Ranking nanobody variants against a bacterial NIPSNAP domain

Our target is a bacterial NIPSNAP domain-containing protein, possibly just one domain of it. The site spans helices and strands, and it mixes charged side chains with hydrophobic ones.

Here is the target: MIAQLRTYTINKGMMDDWLKVFREDIVPLCRSMGIGVESAWVNDEGTQFTWIRTFEDAEDIERKEAAMYGSEWWDENVTMVRSHLAHREFTVVNPVEFE

And here is the starting nanobody: QVQLVETGGGLVQPGGSLRLSCTASGFTSRLLIMNWVRQAPGKGLEWLSGITGVLGYTYYADSVKGRFTISRDNAKNTLYLQMNSLQPDDTAVYFCAKGLYFFRDFDNPLEALDYWGQGTQVTVSS

Predicted starting complex, target first:
């Protein structure tokens, strides 16, 4: 398993609208491509949104992202999605086992 | 440390061909999307092409589609751009650049790029 830890800075006043888009559109889109959605968090200030999406390996990232970002839904909706986001960044992360 | 070094630029006649190379070091090539970008004299940056690290999916700007071919050799950590049917308006500095973000994750593919090479000059004139 390999994952992307994504952090978005949300445009002022748009967090509630973003969470609706995330729940109703982004999560189902990811899951339809077989992308795992593990957790999502909002910072105390209500300005940043952090989430983790999972893949099997590096090849799986490429295949599933090509499918998702090449989809008709993404082509039709990318501007709407991005209108909520002031900044996007991520890092690739690997699981740490613990008990 | 990340290093990207372009070579293969030069003077070519209209209708000619060149192959650019970019040697990469200091990062994991398997997760990187490698790109070619150019800047013509007095113009802004123009994204040309990108290639994914593992499956080698390729993408092209409409302006170069059919004339330019991107490829990579992961064993040599080298990115290539084969440029055919060159015309005077292809005269530019050509850069290789990398990013972790799939370029369609941004409206402007240039926003997905975090490290740039020094560039190599291509001049197309008679």
């Amino acid at each position: 398993m390999i994952a992307q830890l994504r952090t978005y800075t949300i445009n002022k006043g748009m967090m509630d609208d973003w969470l609706k888009v995330f729940r109703e559109d982004i999560v189902p889109l990811c899951r339809s491509m077989g992308i795992g959605v593990e957790s999502a968090w909002v910072n105390d200030e209500g300005t940043q949104f952090t989430w983790i999406r999972t893949f099997e390996d590096a090849e799986d990232i490429e295949r599933k992202e090509a499918a998702m970002y090449g989809s008709e839904w993404w082509d039709e909706n990318v501007t709407m999605v991005r209108s909520h986001l002031a900044h996007r960044e991520f890092t690739v992360v690997n699981p740490v086992e613990f008990e | 440390q990340v290093q990207l070094v372009e070579t293969g630029g030069g003077l070519v006649q209209p209708g000619g061909s060149l192959r650019l190379s970019c040697t990469a070091s200091g990062f994991t090539s398997r997760l990187l999307i490698m790109n070619w970008v150019r800047q013509a004299p007095g113009k802004g940056l123009e994204w040309l092409s990108g290639i994914t690290g593992v499956l080698g999916y390729t993408y092209y700007a409409d302006s170069v589609k059919g004339r330019f071919t991107i490829s990579r050799d992961n064993a040599k950590n080298t990115l290539y751009l084969q440029m055919n049917s060159l015309q005077p308006d292809d005269t530019a500095v050509y850069f290789c650049a990398k990013g972790l973000y799939f370029f369609r994750d941004f409206d402007n593919p240039l926003e997905a790029l975090d490290y740039w090479g020094q560039g190599t000059q291509v001049t197309v004139s008679s």

Numbering runs sequentially along each chain, not by an antibody scheme. The target's helices present Glu59, Glu62, Tyr69 and Arg82, and its strands present Arg6, Phe90 and Val92. Every structure here is model-generated, and every binding effect is predicted from such models, not measured. Each design makes one or two swaps in the parent, our best nanobody so far.

1. If we make p.Gly56Ser in CDR2, the design is predicted to bind about as well as the parent. Glycine only grazes target Glu62, and serine does the same. The added hydroxyl seems to find nothing useful to do, so we keep glycine.

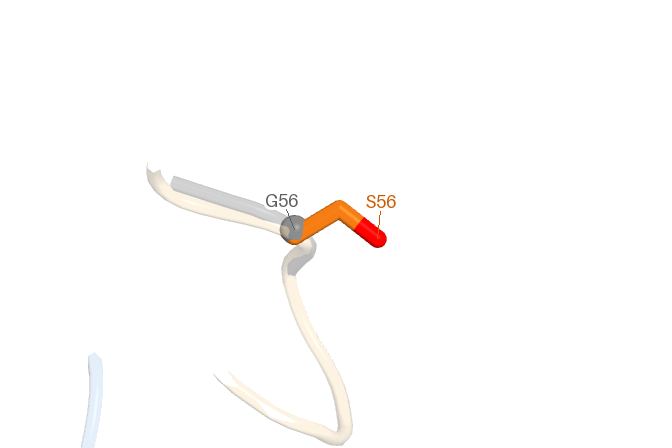
The swap p.Gly56Ser, old side chain gray and new orange, with no target residue (blue in other close-ups) near enough to draw. Throughout, dashed lines are the polar contacts of just the one model drawn; a bond that most other predictions lack is treated as absent in the text.

2. When p.Arg30His in CDR1 and p.Tyr57Lys in CDR2 go in together, predicted binding is greatly weakened. In the parent, Arg30 brushes target Glu62 and Tyr57 rests on target Ala66. The variant cannot be placed reliably, so either loss might matter, and we keep neither swap.

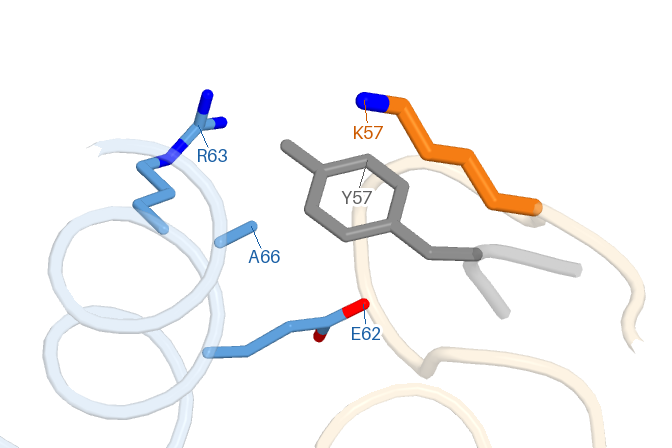
The swap p.Tyr57Lys, with target Glu62, Arg63 and Ala66.

3. The CDR2 variant p.Val54Phe is predicted to enhance affinity. Like valine, phenylalanine lies against target Ala58, Glu59 and Glu62, with a backbone hydrogen bond to Glu62. The partners are unchanged, but the larger ring may cover this stretch of helix more fully. This becomes the parent.

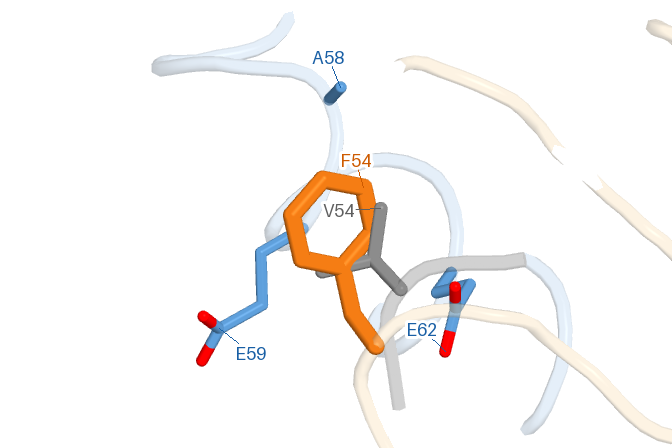
The swap p.Val54Phe, with target Ala58, Glu59 and Glu62.

4. If p.Phe54Lys goes ahead with p.Phe102Ile in CDR3, the parent is expected to remain the better binder. We give up one ring on the helix around target Glu59 and another against target Glu65 and Tyr69. Lost aromatic packing is a plausible cause, but there is no trustworthy pose in which to check it.

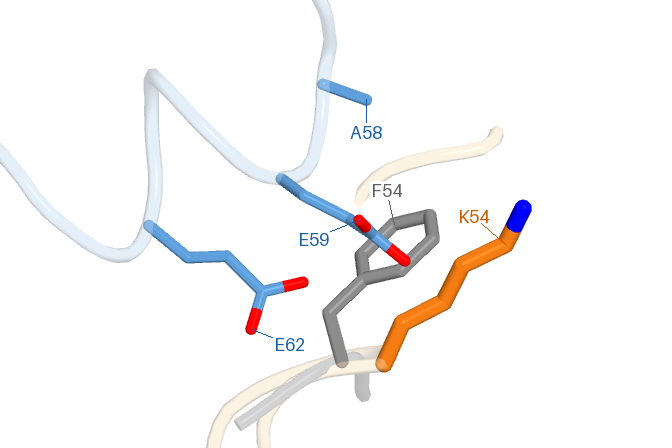
The swap p.Phe54Lys, with target Ala58, Glu59 and Glu62.

5. When we introduce p.Phe54His, modelled binding is essentially unchanged. Histidine keeps the same packing and backbone hydrogen bond, suggesting that a more polar ring also serves. Elsewhere, binder Arg30 gains a hydrogen bond to target Asn94 and binder Leu31 reaches target Ile61, without apparent benefit. Phe54 stays.

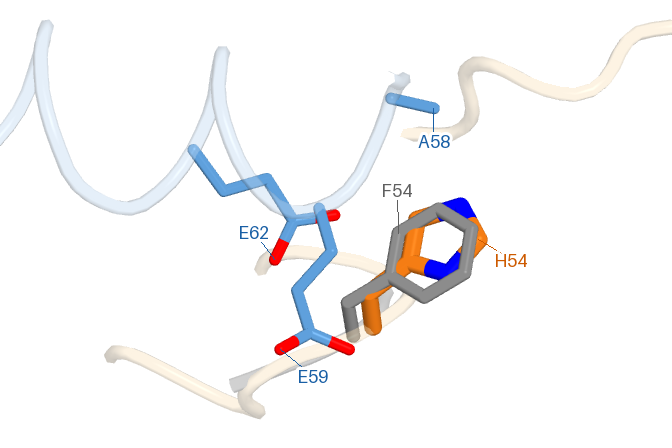
The swap p.Phe54His, with target Ala58, Glu59 and Glu62.

6. Variant p.Phe102Arg is computed to preserve affinity. Where phenylalanine meets target Glu65 and Tyr69, arginine leans on target Phe90. Binder Tyr101 gains a hydrogen bond to target Gln4, while binder Gly53 loses its bond to target Glu62. Gains and losses may cancel, and the parent stands.

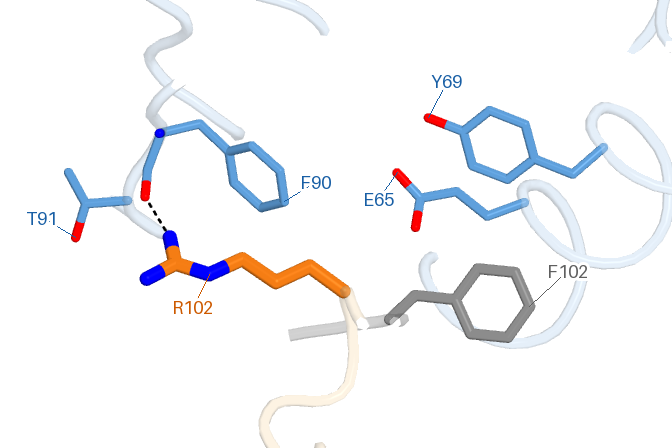
The swap p.Phe102Arg, with target Glu65, Tyr69, Phe90 and Thr91.

7. If we pair p.Tyr59Gln in CDR2 with p.Asp107Ser in CDR3, the design is predicted to match the parent. Binder position 59 loses a faint touch on target Ala66, and position 107 trades its salt bridge with target Arg82 for a hydrogen bond. A neutral polar partner may be enough for that arginine. Neither swap carries forward.

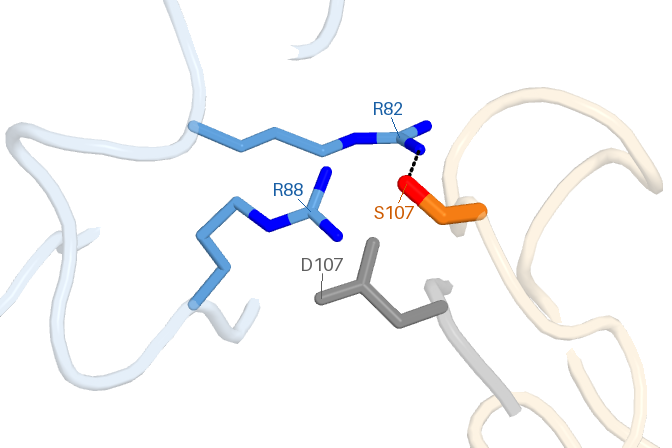
The swap p.Asp107Ser, with target Arg82 and Arg88.

8. When p.Leu31Ile in CDR1 comes in with p.Tyr57Glu, predicted binding is weakened. Leucine sits against target Ala58 and Val92, whereas isoleucine makes no lasting contact. Glutamate only skims target Ala66, where tyrosine packs, and it brings negative charge toward a glutamate-rich helix. Either swap could contribute, and we keep the parent.

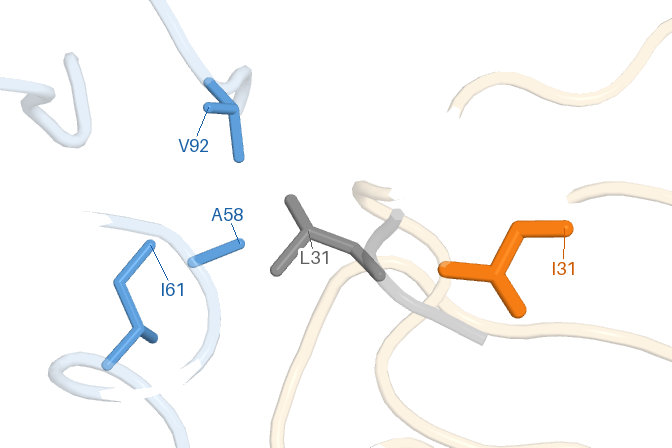
The swap p.Leu31Ile, with target Ala58, Ile61 and Val92.

9. The CDR2 variant with p.Thr52Asn and p.Tyr59Trp is predicted to lower affinity sharply. The parent's Thr52 both packs against and hydrogen-bonds to target Glu62, while its Tyr59 hardly reaches target Ala66. No dependable pose emerges. Asparagine may miss threonine's geometry, or tryptophan may be too bulky, and we drop both.

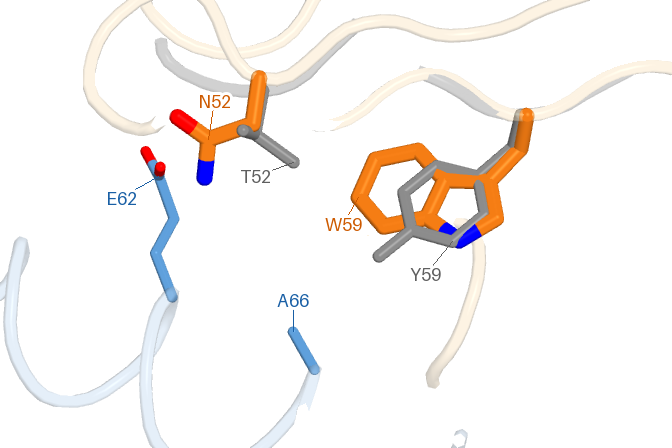
The swaps p.Thr52Asn and p.Tyr59Trp laid onto the parent's pose, with target Glu62 and Ala66.

10. If p.Tyr101Phe and p.Asp107Asn go ahead in CDR3, binding is expected to stay level with the parent's. Tyrosine spans target Phe90, Thr91 and Val92, while phenylalanine keeps only Val92. Asparagine gives up the salt bridge and merely brushes target Arg82 and Arg88. The contacts don't explain why this costs so little. The parent stays.

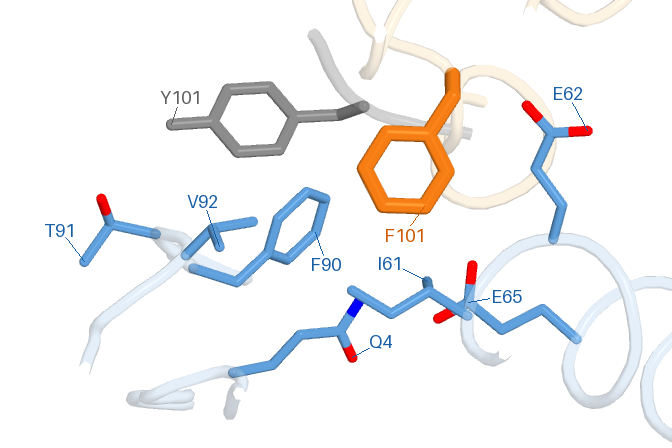
The swap p.Tyr101Phe, with target residues including Phe90, Thr91 and Val92.

11. When p.Arg104Phe enters CDR3, computed binding is much the same. We lose a salt bridge with target Asp75 and a hydrogen bond to the backbone of target Tyr69. Phenylalanine still lies against Tyr69, and its backbone still bonds to target Arg82, so these contacts may matter more than charge. We keep arginine.

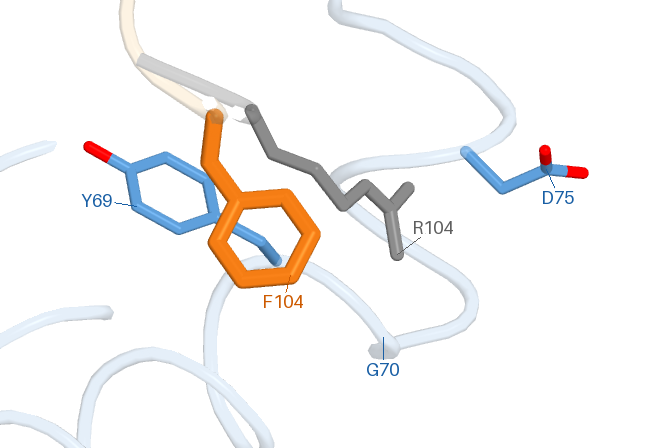
The swap p.Arg104Phe, with target Tyr69, Gly70 and Asp75.

12. The variant with p.Phe54Arg and p.Gly56Arg is predicted to lower affinity. Positive charge might seem to suit target Glu59 and Glu62, but the model finds no convincing placement. Perhaps arginine cannot replace the ring's packing, or it crowds the loop where glycine just reaches Glu62. The parent remains.

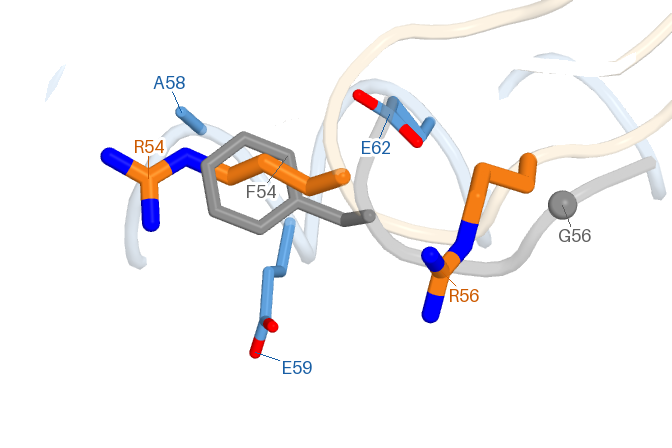
The swaps p.Phe54Arg and p.Gly56Arg, with target Ala58, Glu59 and Glu62.

13. If we combine p.Tyr59Thr with p.Asp105Tyr in CDR3, the parent is expected to bind better, so it stays. Asp105 forms salt bridges with target Arg6 and Arg53 and a hydrogen bond to target Tyr69, despite the like charge of target Glu65 nearby. Tyrosine hydrogen-bonds to Arg6 and packs against target Tyr69 and Arg88, but supplies no charge. That seems the likelier cost, although threonine also loses a slight contact with target Ala66.

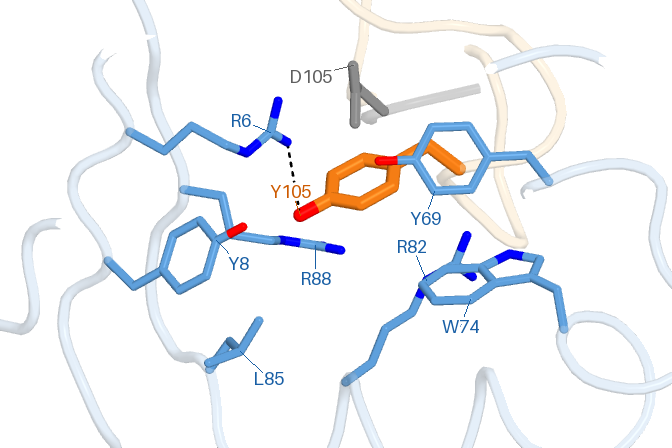
The swap p.Asp105Tyr, with target residues including Arg6, Tyr69, Arg82 and Arg88.

14. When p.Thr52His is introduced, predicted binding is far weaker. We remove the small hydroxyl-bearing side chain that holds target Glu62, and the complex can no longer be modelled with confidence. Together with design 9, this single swap suggests that size and hydrogen-bond geometry are tightly constrained here. Threonine stays.

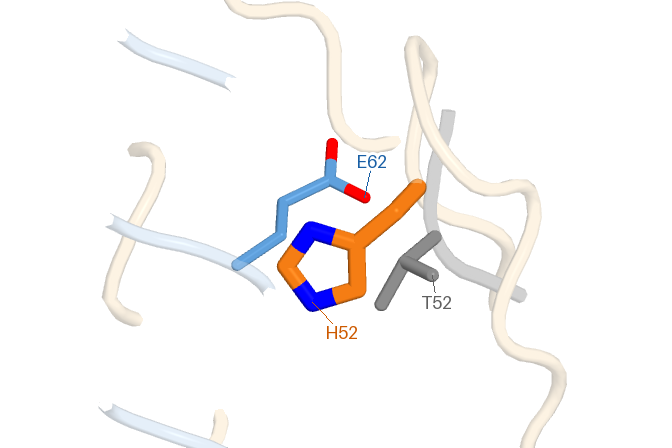
The swap p.Thr52His, with target Glu62.

15. The variant with p.Leu31Ile and, in CDR2, p.Gly53His is computed to enhance affinity. Isoleucine again lets go of target Ala58 and Val92, and histidine keeps glycine's backbone hydrogen bond to target Glu62. These contacts don't account for the gain, and neither swap is tested alone. Both pass into the new parent.

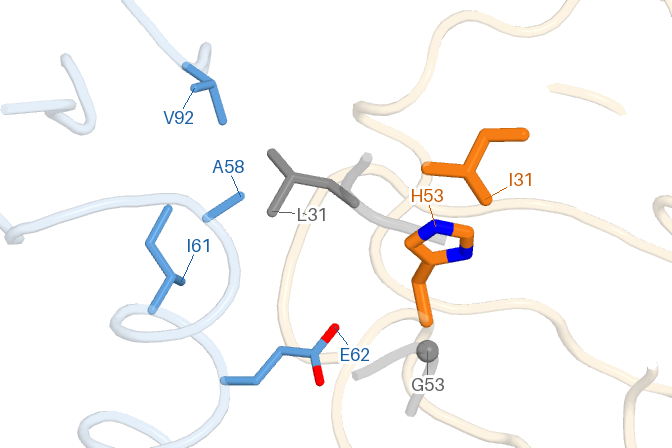
The swaps p.Leu31Ile and p.Gly53His, with target Ala58, Ile61, Glu62 and Val92.

16. If p.Leu32Gly in CDR1 goes ahead with p.Tyr101His, the design is predicted to bind far better than the parent. Glycine, like leucine, only grazes target Glu62. Histidine, like tyrosine, hydrogen-bonds to the backbone of target Phe90 and packs against Phe90 and Thr91. Smaller residues may let the loops settle more comfortably, but the contacts do not show why, and the credit belongs to the pair. We keep both.

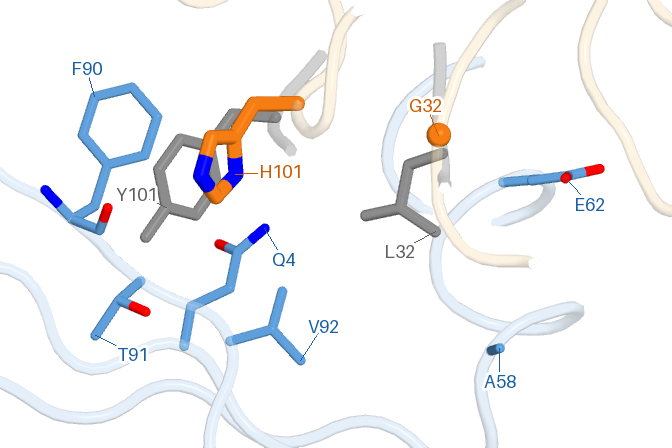
The swaps p.Leu32Gly and p.Tyr101His, with target residues including Glu62, Phe90 and Thr91.

Design 16 is our best overall, and here is its sequence: QVQLVETGGGLVQPGGSLRLSCTASGFTSRIGIMNWVRQAPGKGLEWLSGITHFLGYTYYADSVKGRFTISRDNAKNTLYLQMNSLQPDDTAVYFCAKGLHFFRDFDNPLEALDYWGQGTQVTVSS

It carries p.Leu31Ile, p.Leu32Gly, p.Gly53His, p.Val54Phe and p.Tyr101His, and is predicted to bind far better than the start. Its interface is modelled with confidence, and here binder Ile31 does rest against target Ala58 and Val92.

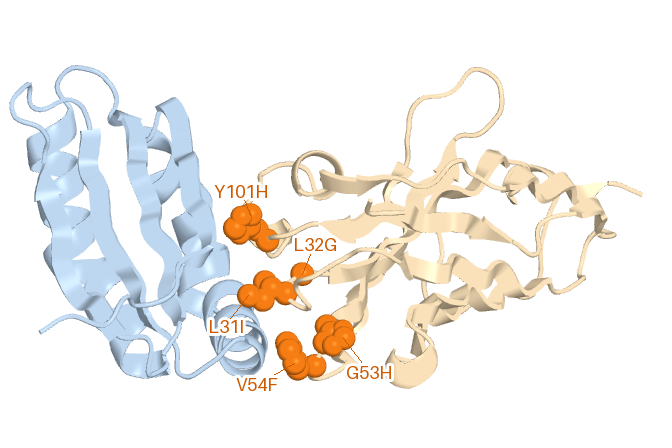
The whole final complex, target pale blue and binder pale orange, with side chains that differ from the start as orange spheres.

So what does this target want? In CDR2, the predictions favor surrounding target Glu62 with hydrogen bonds from binder Thr52 and the backbone of positions 53 to 55. They favor a ring at 54, either phenylalanine or histidine, with binder Leu55 and Tyr57 covering more of the helix.

In CDR3, they favor an aspartate at 105 facing target Arg6 and Arg53, and a ring at 101 along the strand that carries target Phe90. The binder's His101 is supported as a pair with Gly32, and its His53 as a pair with Ile31. Binder positions 102, 104 and 107 touch the target but tolerate some changes in charge.

The predictions argue most directly against replacing binder Thr52. From paired swaps, and so less firmly, they also discourage a long positive side chain at binder position 54, a charge of either sign at 57, and giving up the acid at 105.